User: A tyrosine lies among valines and leucines where a minibinder meets its target, a DUF5640 domain-containing protein from Alphaproteobacteria.

Target: MRSWLAVSGAVLTLFALSGGGAMAEPVSSIGEVAGSWQSKSGVLTLEIRQDGTFSVTYPSATRNGVAKLIDGALVLPFSNNQGELKLGWNSGALEGSYIIDIVTGPLRIERVANKD

Starting binder: SEKEEIEKLEEELLRKIREYAKENGFSDEEVKIIEDIFRYLVKKLAKNPKIVKTIFLKVKLFIDYLQ

A model of the two together, with the target as the first chain:
């Protein structure tokens, strides 16, 4: 089962547009998530500033916007309307889903060396 | 060039796929099938490099999420 799930996940990532299924705890304020974040490989990074603005960077683009808290979820809609991140707390990381262009998927990011 | 950039991304991702499959006990035959499917999809999509880069991002983020 695990082996086929991993194989299916790799193939489905190339074809599927499914959103991520994350179990997450509420985010209480923008201040608690301000800082620098990245996925495990660093292919996606996120900067959330104290004023609530954010920047998401991945190899093909940098996207910006203003963070929102909606029903305990951290919602990061891109100002160009071509995507968003929706995140919550999970074991000290932010976990949830992304929409980037026409592609969606699960996302987990961890805080980069704390500069706060 | 974009063609060279896409080829480098393809090779990097195939290496990651092989590493992941080895760690999870996939047979050499299963790995080859996955690689063949991936190469076919890259070839089919290569004329639209933005879409190819977005799909590579999706695969990298999924691999990150599993680890």
């Amino acid at each position: 089962m695990r082996s086929w799930l991993a194989v299916s996940g790799a193939v489905l990532t190339l074809f599927a547009l499914s959103g991520g299924g994350a179990m997450a705890e509420p985010v209480s304020s923008i201040g608690e998530v301000a800082g620098s974040w990245q996925s495990k490989s660093g292919v996606l990074t996120l900067e959330i500033r104290q004023d609530g603005t954010f920047s998401v960077t991945y190899p093909s683009a940098t996207r910006n916007g203003v963070a929102k808290l909606i029903d305990g979820a951290l919602v990061l809609p891109f100002s160009n309307n071509q995507g968003e991140l929706k995140l919550g707390w999970n074991s000290g990381a932010l976990e949830g889903s992304y929409i980037i262009d026409i592609v969606t998927g699960p996302l987990r990011i961890e805080r980069v060396a704390n500069k706060d | 060039s974009e063609k060279e950039e896409i080829e480098k991304l393809e090779e990097e991702l195939l290496r990651k796929i092989r590493e992941y499959a080895k760690e999870n006990g996939f047979s050499d035959e299963e790995v080859k099938i996955i690689e063949d499917i991936f190469r076919y999809l890259v070839k089919k999509l290569a004329k639209n490099p933005k879409i190819v880069k977005t799909i590579f991002l999706k695969v990298k983020l999924f691999i990150d999420y599993l680890q």

How do they fit together?

Reply: The binder's third helix lies across that tyrosine, the target's Tyr98, and nearby Val43, Leu44 and Leu107. All structures and binding effects here, however plausible, are predicted rather than measured.

User: Does Leu41Phe make the binder stickier?

Reply: No, it is predicted to be about equally sticky. In the binder's second helix, Leu41 has no steady target contact. Phenylalanine reaches the target's Val11, apparently to little benefit, so the starting design remains the running best.

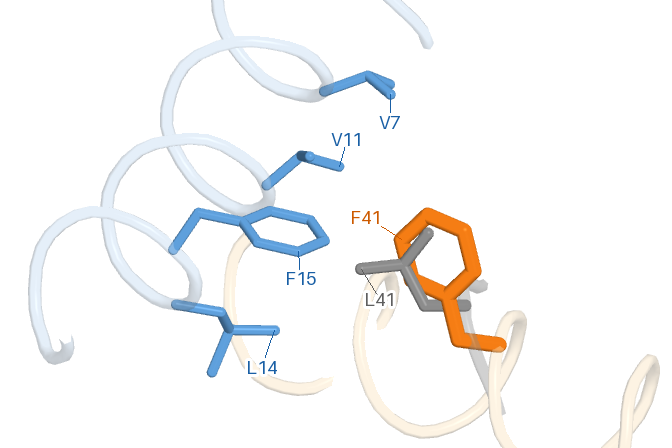
Leu41Phe near the target's Val7 and Val11, with the old side chain gray, the new one orange and target residues blue. Throughout, dashed lines are the polar contacts of just the one model drawn; the discussion ignores those that don't recur across predictions.

User: What is the expected effect of Asp64Glu + Gln67Ser?

Reply: It is expected to diminish binding, so neither substitution stays. The binder's Asp64 hydrogen-bonds to the target's Ser39 and Ser41, while Gln67 rests against the target's Lys40. The variant has no reliable placement. Longer glutamate may overshoot the serines, or short serine may lose the lysine.

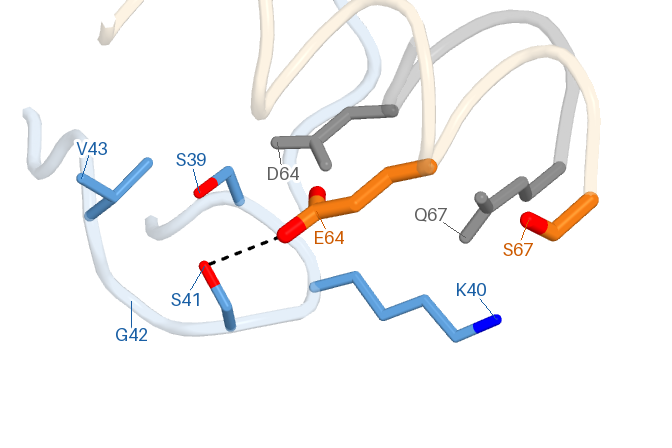
Asp64Glu + Gln67Ser beside the target's Ser39, Lys40 and Ser41.

User: Is Lys53Leu + Lys58Gln + Phe62Tyr better, worse or the same?

Reply: Far better in the prediction, and it becomes the running best. All lie in the third helix. Leu53 meets the target's Pro59 and Ser60, where lysine had no steady contact. Gln58 keeps the contact with the target's Val103 and the hydrogen bond to its Thr104 backbone, and Tyr62 stays against its Pro106.

The binder also shifts, bringing Tyr20 and Lys60 against the target's Ser41, and Phe56 against its Pro59. Added nonpolar packing may help, but no single substitution can be credited.

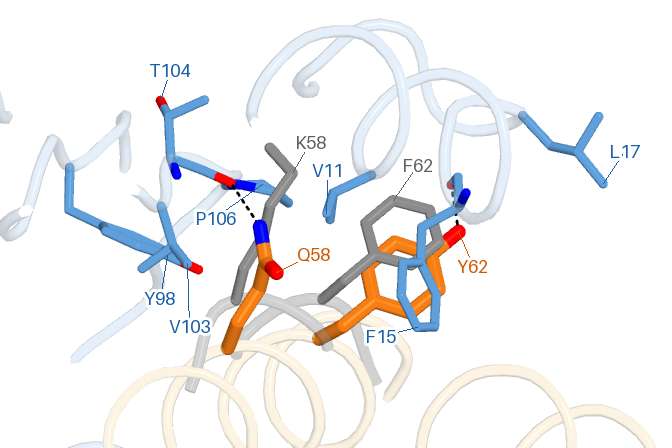
Lys58Gln + Phe62Tyr near the target's Val103, Thr104 and Pro106.

User: Would you expect Ile33Lys to help engage the target?

Reply: No, predicted engagement seems unaffected, and isoleucine stays. The binder shifts, but neither side chain at this second-helix position steadily touches the target.

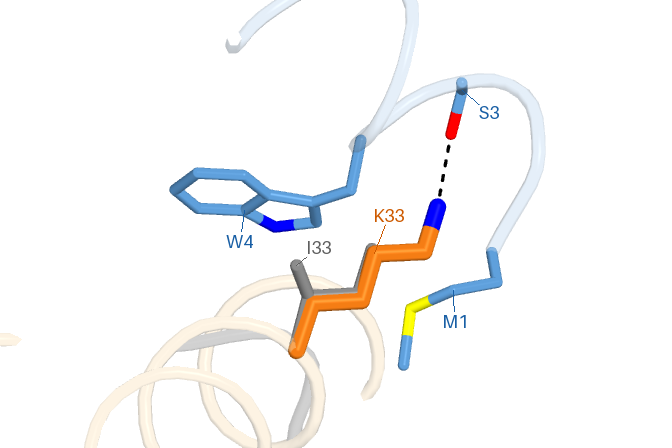
Ile33Lys near the target's Ser3 and Trp4, with the old binder laid onto the new pose.

User: Does Phe56Leu + Tyr65Val make it stickier?

Reply: No, it is predicted to be far less sticky and is dropped. The binder's Phe56 covers the target's Pro59, while Tyr65 hydrogen-bonds to the target's Glu95 and lies against its Pro106, Leu107 and Arg108. Without these rings, the docking becomes uncertain. Valine lacks tyrosine's reach and hydroxyl, though either loss could be responsible.

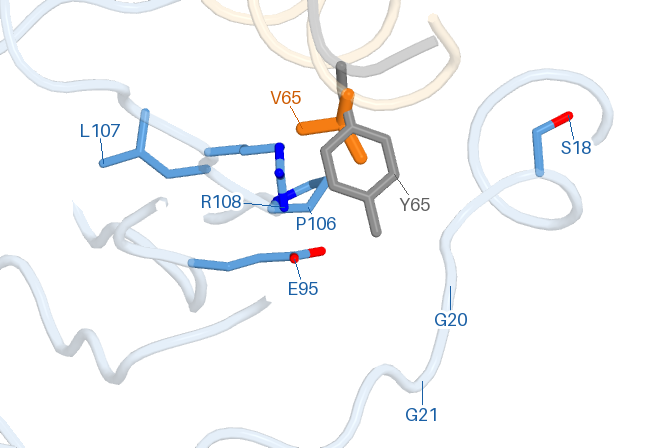
Tyr65Val near the target's Glu95, Pro106, Leu107 and Arg108.

User: What should Tyr20Val + Leu41Val do?

Reply: It is expected to diminish binding greatly, so the running best stands. In the binder's first helix, Val20 gives up tyrosine's contact with the target's Ser41 and only grazes its Phe15. Val41 reaches the target's Val7, but the binder shifts, pulling Leu53 off the target's Ser60 and Phe56 off its Pro59. The new contacts seem poor compensation.

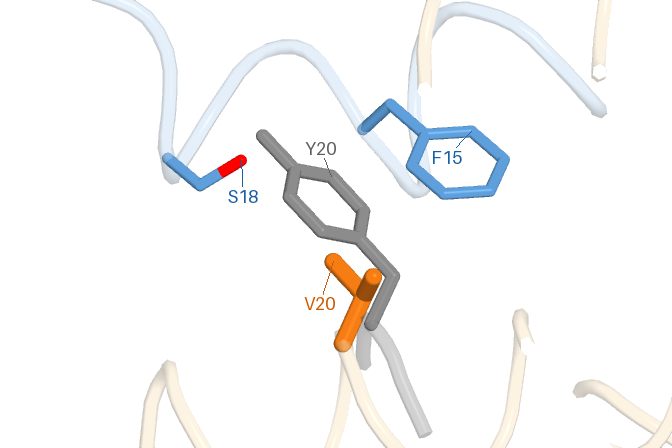
Tyr20Val near the target's Phe15 and Ser18, with the old binder laid onto the new pose.

User: How does Ile33Lys + Thr54Gln compare with the running best?

Reply: About the same by prediction, so neither is kept. The binder's Lys33 again finds no steady partner. In the third helix, Gln54 retains threonine's contact with the target's Val103 and adds a hydrogen bond to its Asp101, which may merely replace bonds to water.

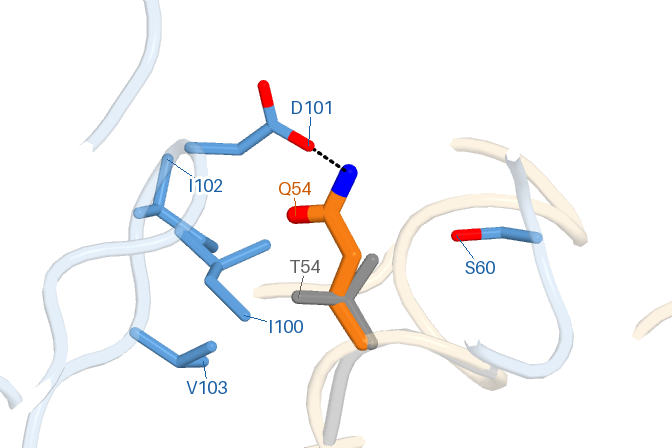
Thr54Gln beside the target's Asp101 and Val103.

User: Would Thr54Leu alone help?

Reply: Yes, it should help predicted engagement, and it joins the running best. Leucine keeps the contact with the target's Val103 and extends to its Asp101. Glutamine reaches both too, so leucine's nonpolar surface is the likelier advantage.

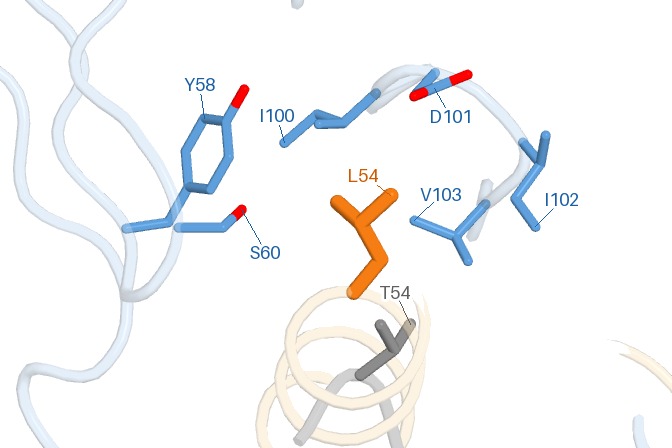
Thr54Leu beside the target's Ile100, Asp101 and Val103.

User: Is the binder stickier with Leu41Thr + Lys44Gln?

Reply: No, it is modelled as far less sticky, and both are discarded. The binder's Thr41 touches the target's Val7, while neighboring position 44 has no steady contact before or after. The binder shifts, taking Tyr20 from the target's Ser41 to its Leu17 and Phe56 off its Pro59. Threonine suits helices less well than leucine, which may contribute.

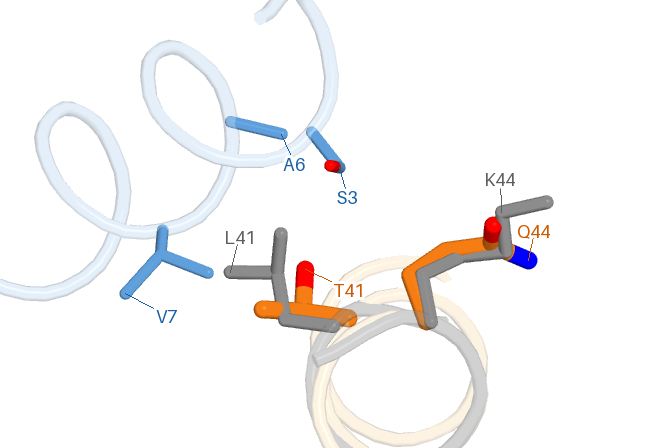
Leu41Thr + Lys44Gln near the target's Ser3, Ala6 and Val7, with the old binder laid onto the new pose.

User: What effect is expected from Leu57Arg?

Reply: Greatly diminished binding, so leucine stays. The binder's Leu57 nestles among the target's Val43, Tyr58 and Ile100. With arginine, no dependable complex emerges, probably because burying a charge there is costly.

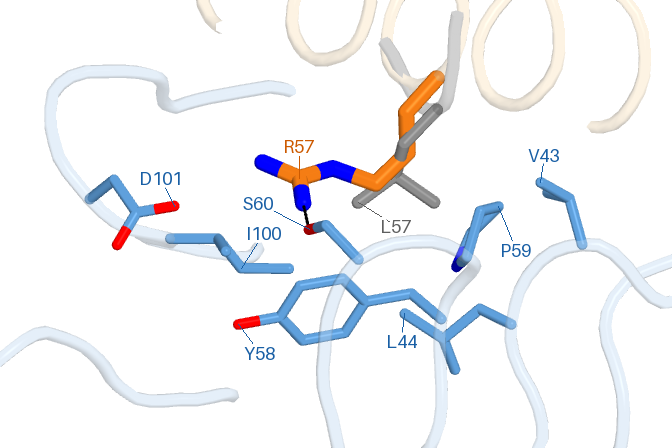
Leu57Arg among the target's Val43, Tyr58 and Ile100.

User: Is Leu41Ile + Lys60Trp better or worse?

Reply: Far worse, as computed, and it is set aside. The binder's Ile41, like leucine, has no steady contact. Trp60 keeps lysine's contact with the target's Val43 and hydrogen-bonds to its Ser41, but the binder moves, and Tyr20, Phe56 and Gln67 lose their partners. The bulky ring or the branched isoleucine could be the cause.

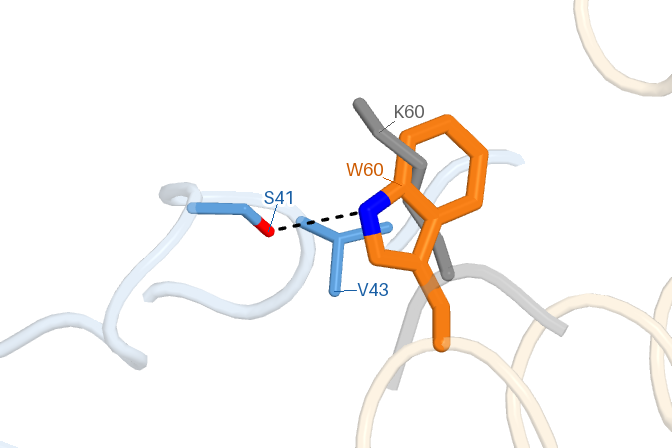
Lys60Trp beside the target's Ser41 and Val43.

User: Would you expect Leu66Glu to help?

Reply: No, it is predicted to hinder engagement severely, so leucine remains. Neither residue steadily touches the target from this end of the third helix, yet the binder shifts and Tyr20 and Phe56 lose their contacts. Local contacts do not explain why.

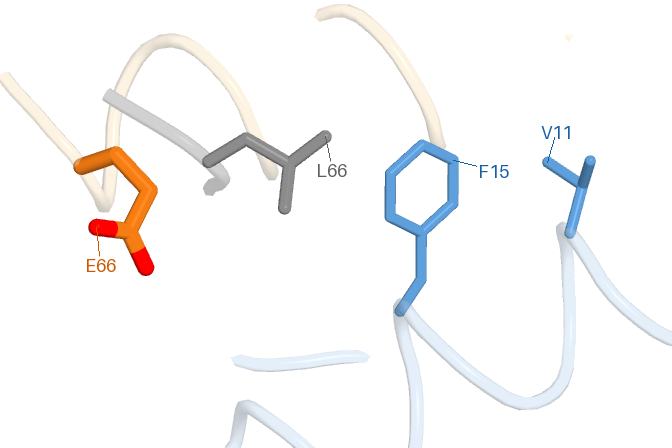
Leu66Glu near the target's Val11 and Phe15.

User: Does Ile37Arg add stickiness?

Reply: No, predicted stickiness is about equal, and the running best holds. Arginine reaches from the second helix to the target's Val11, which isoleucine does not, but that contact seems to add little.

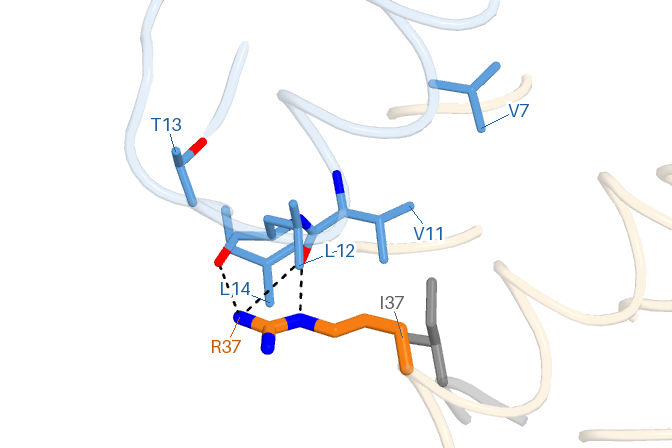
Ile37Arg near the target's Val7 and Val11.

User: What is expected of Leu61Arg?

Reply: It is expected to diminish binding sharply and is not kept. The binder's Leu61 sits among the target's Val43, Leu44, Tyr98 and Leu107. Arginine leaves the binder without a convincing position, presumably because this greasy patch cannot accommodate its length and charge.

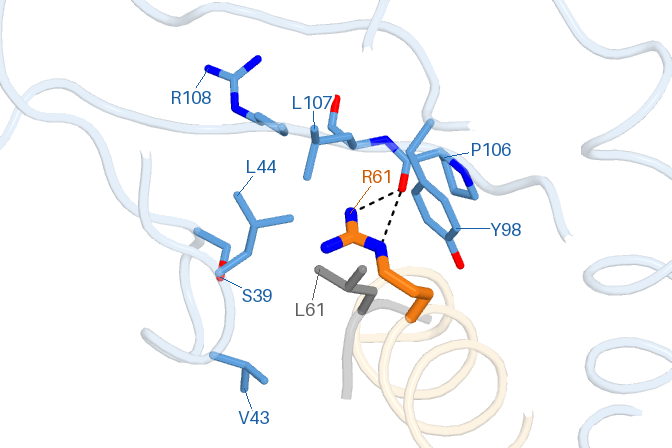
Leu61Arg among the target's Val43, Leu44, Tyr98 and Leu107.

User: How does Leu41Lys + Lys60Met compare?

Reply: Better in the prediction, making it the running best. The binder's Lys41 has no steady target contact, while Met60 keeps the contact with the target's Val43. The binder's Tyr20 gains a hydrogen bond to the target's Ser41 backbone, and Glu30 meets its Val7. Flexible, uncharged methionine plausibly suits the valine, though neither substitution is tested alone.

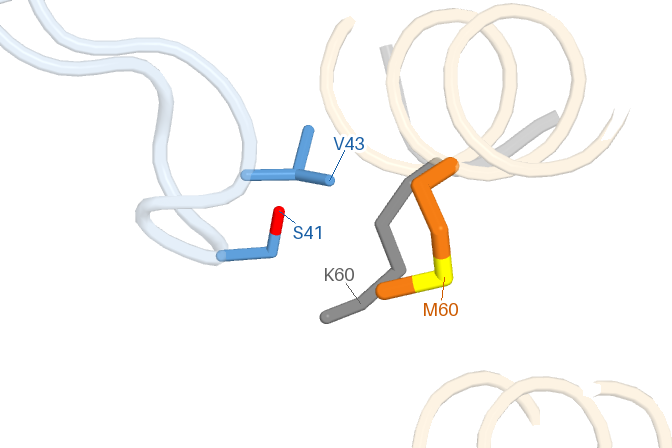
Lys60Met beside the target's Ser41 and Val43.

User: Would Lys50Ala help engagement?

Reply: No, predicted engagement seems unaffected, and lysine stays. The binder's Lys50 forms a salt bridge with the target's Asp101 but lies near its positively charged Arg63. Alanine only brushes the target's Ser60, so losing attraction and repulsion together may cancel out.

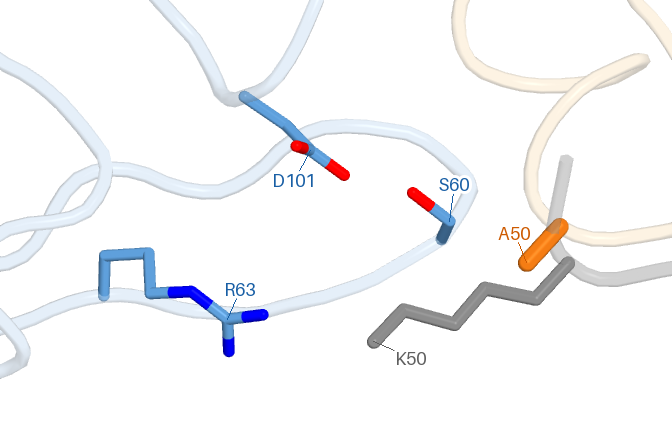
Lys50Ala near the target's Ser60, Arg63 and Asp101.

User: Which design is best overall?

Reply: The one carrying Leu41Lys + Lys53Leu + Thr54Leu + Lys58Gln + Lys60Met + Phe62Tyr. It has a confidently modelled interface and is predicted to bind far better than the start.

Final binder: SEKEEIEKLEEELLRKIREYAKENGFSDEEVKIIEDIFRYKVKKLAKNPKIVLLIFLQVMLYIDYLQ

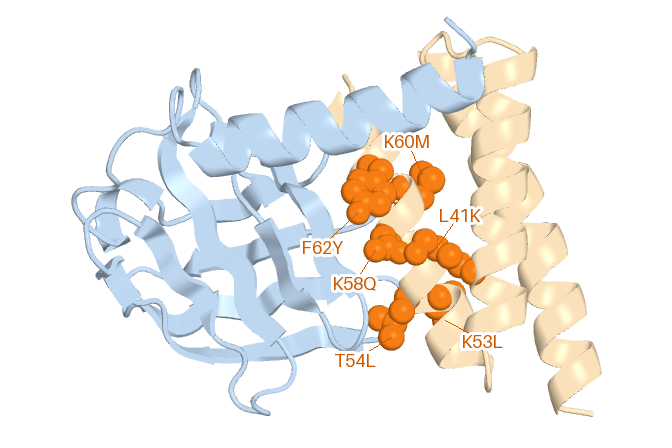
The whole final complex, with the target pale blue, the binder pale orange and side chains that differ from the start as orange spheres.

User: What does this target want from a binder?

Reply: The predictions favor a helix with a nonpolar center: the binder's Leu57 and Leu61 against the target's patch around Val43, and Leu54 against its Val103. Though less cleanly isolated, they also favor the binder's Leu53 and Phe56 over the target's Pro59, and Met60 beside its Val43.

At the edges, the favored designs hydrogen-bond through the binder's Asp64 and Tyr20 to the target's serine-bearing loop, Gln58 to its Thr104 backbone, and Tyr65 to its Glu95.

The predictions disfavor arginine at binder positions 57 and 61 and glutamate at 66. Shrinking the aromatic residues or putting valine, threonine or isoleucine at binder position 41 also looks risky, though only paired substitutions support that.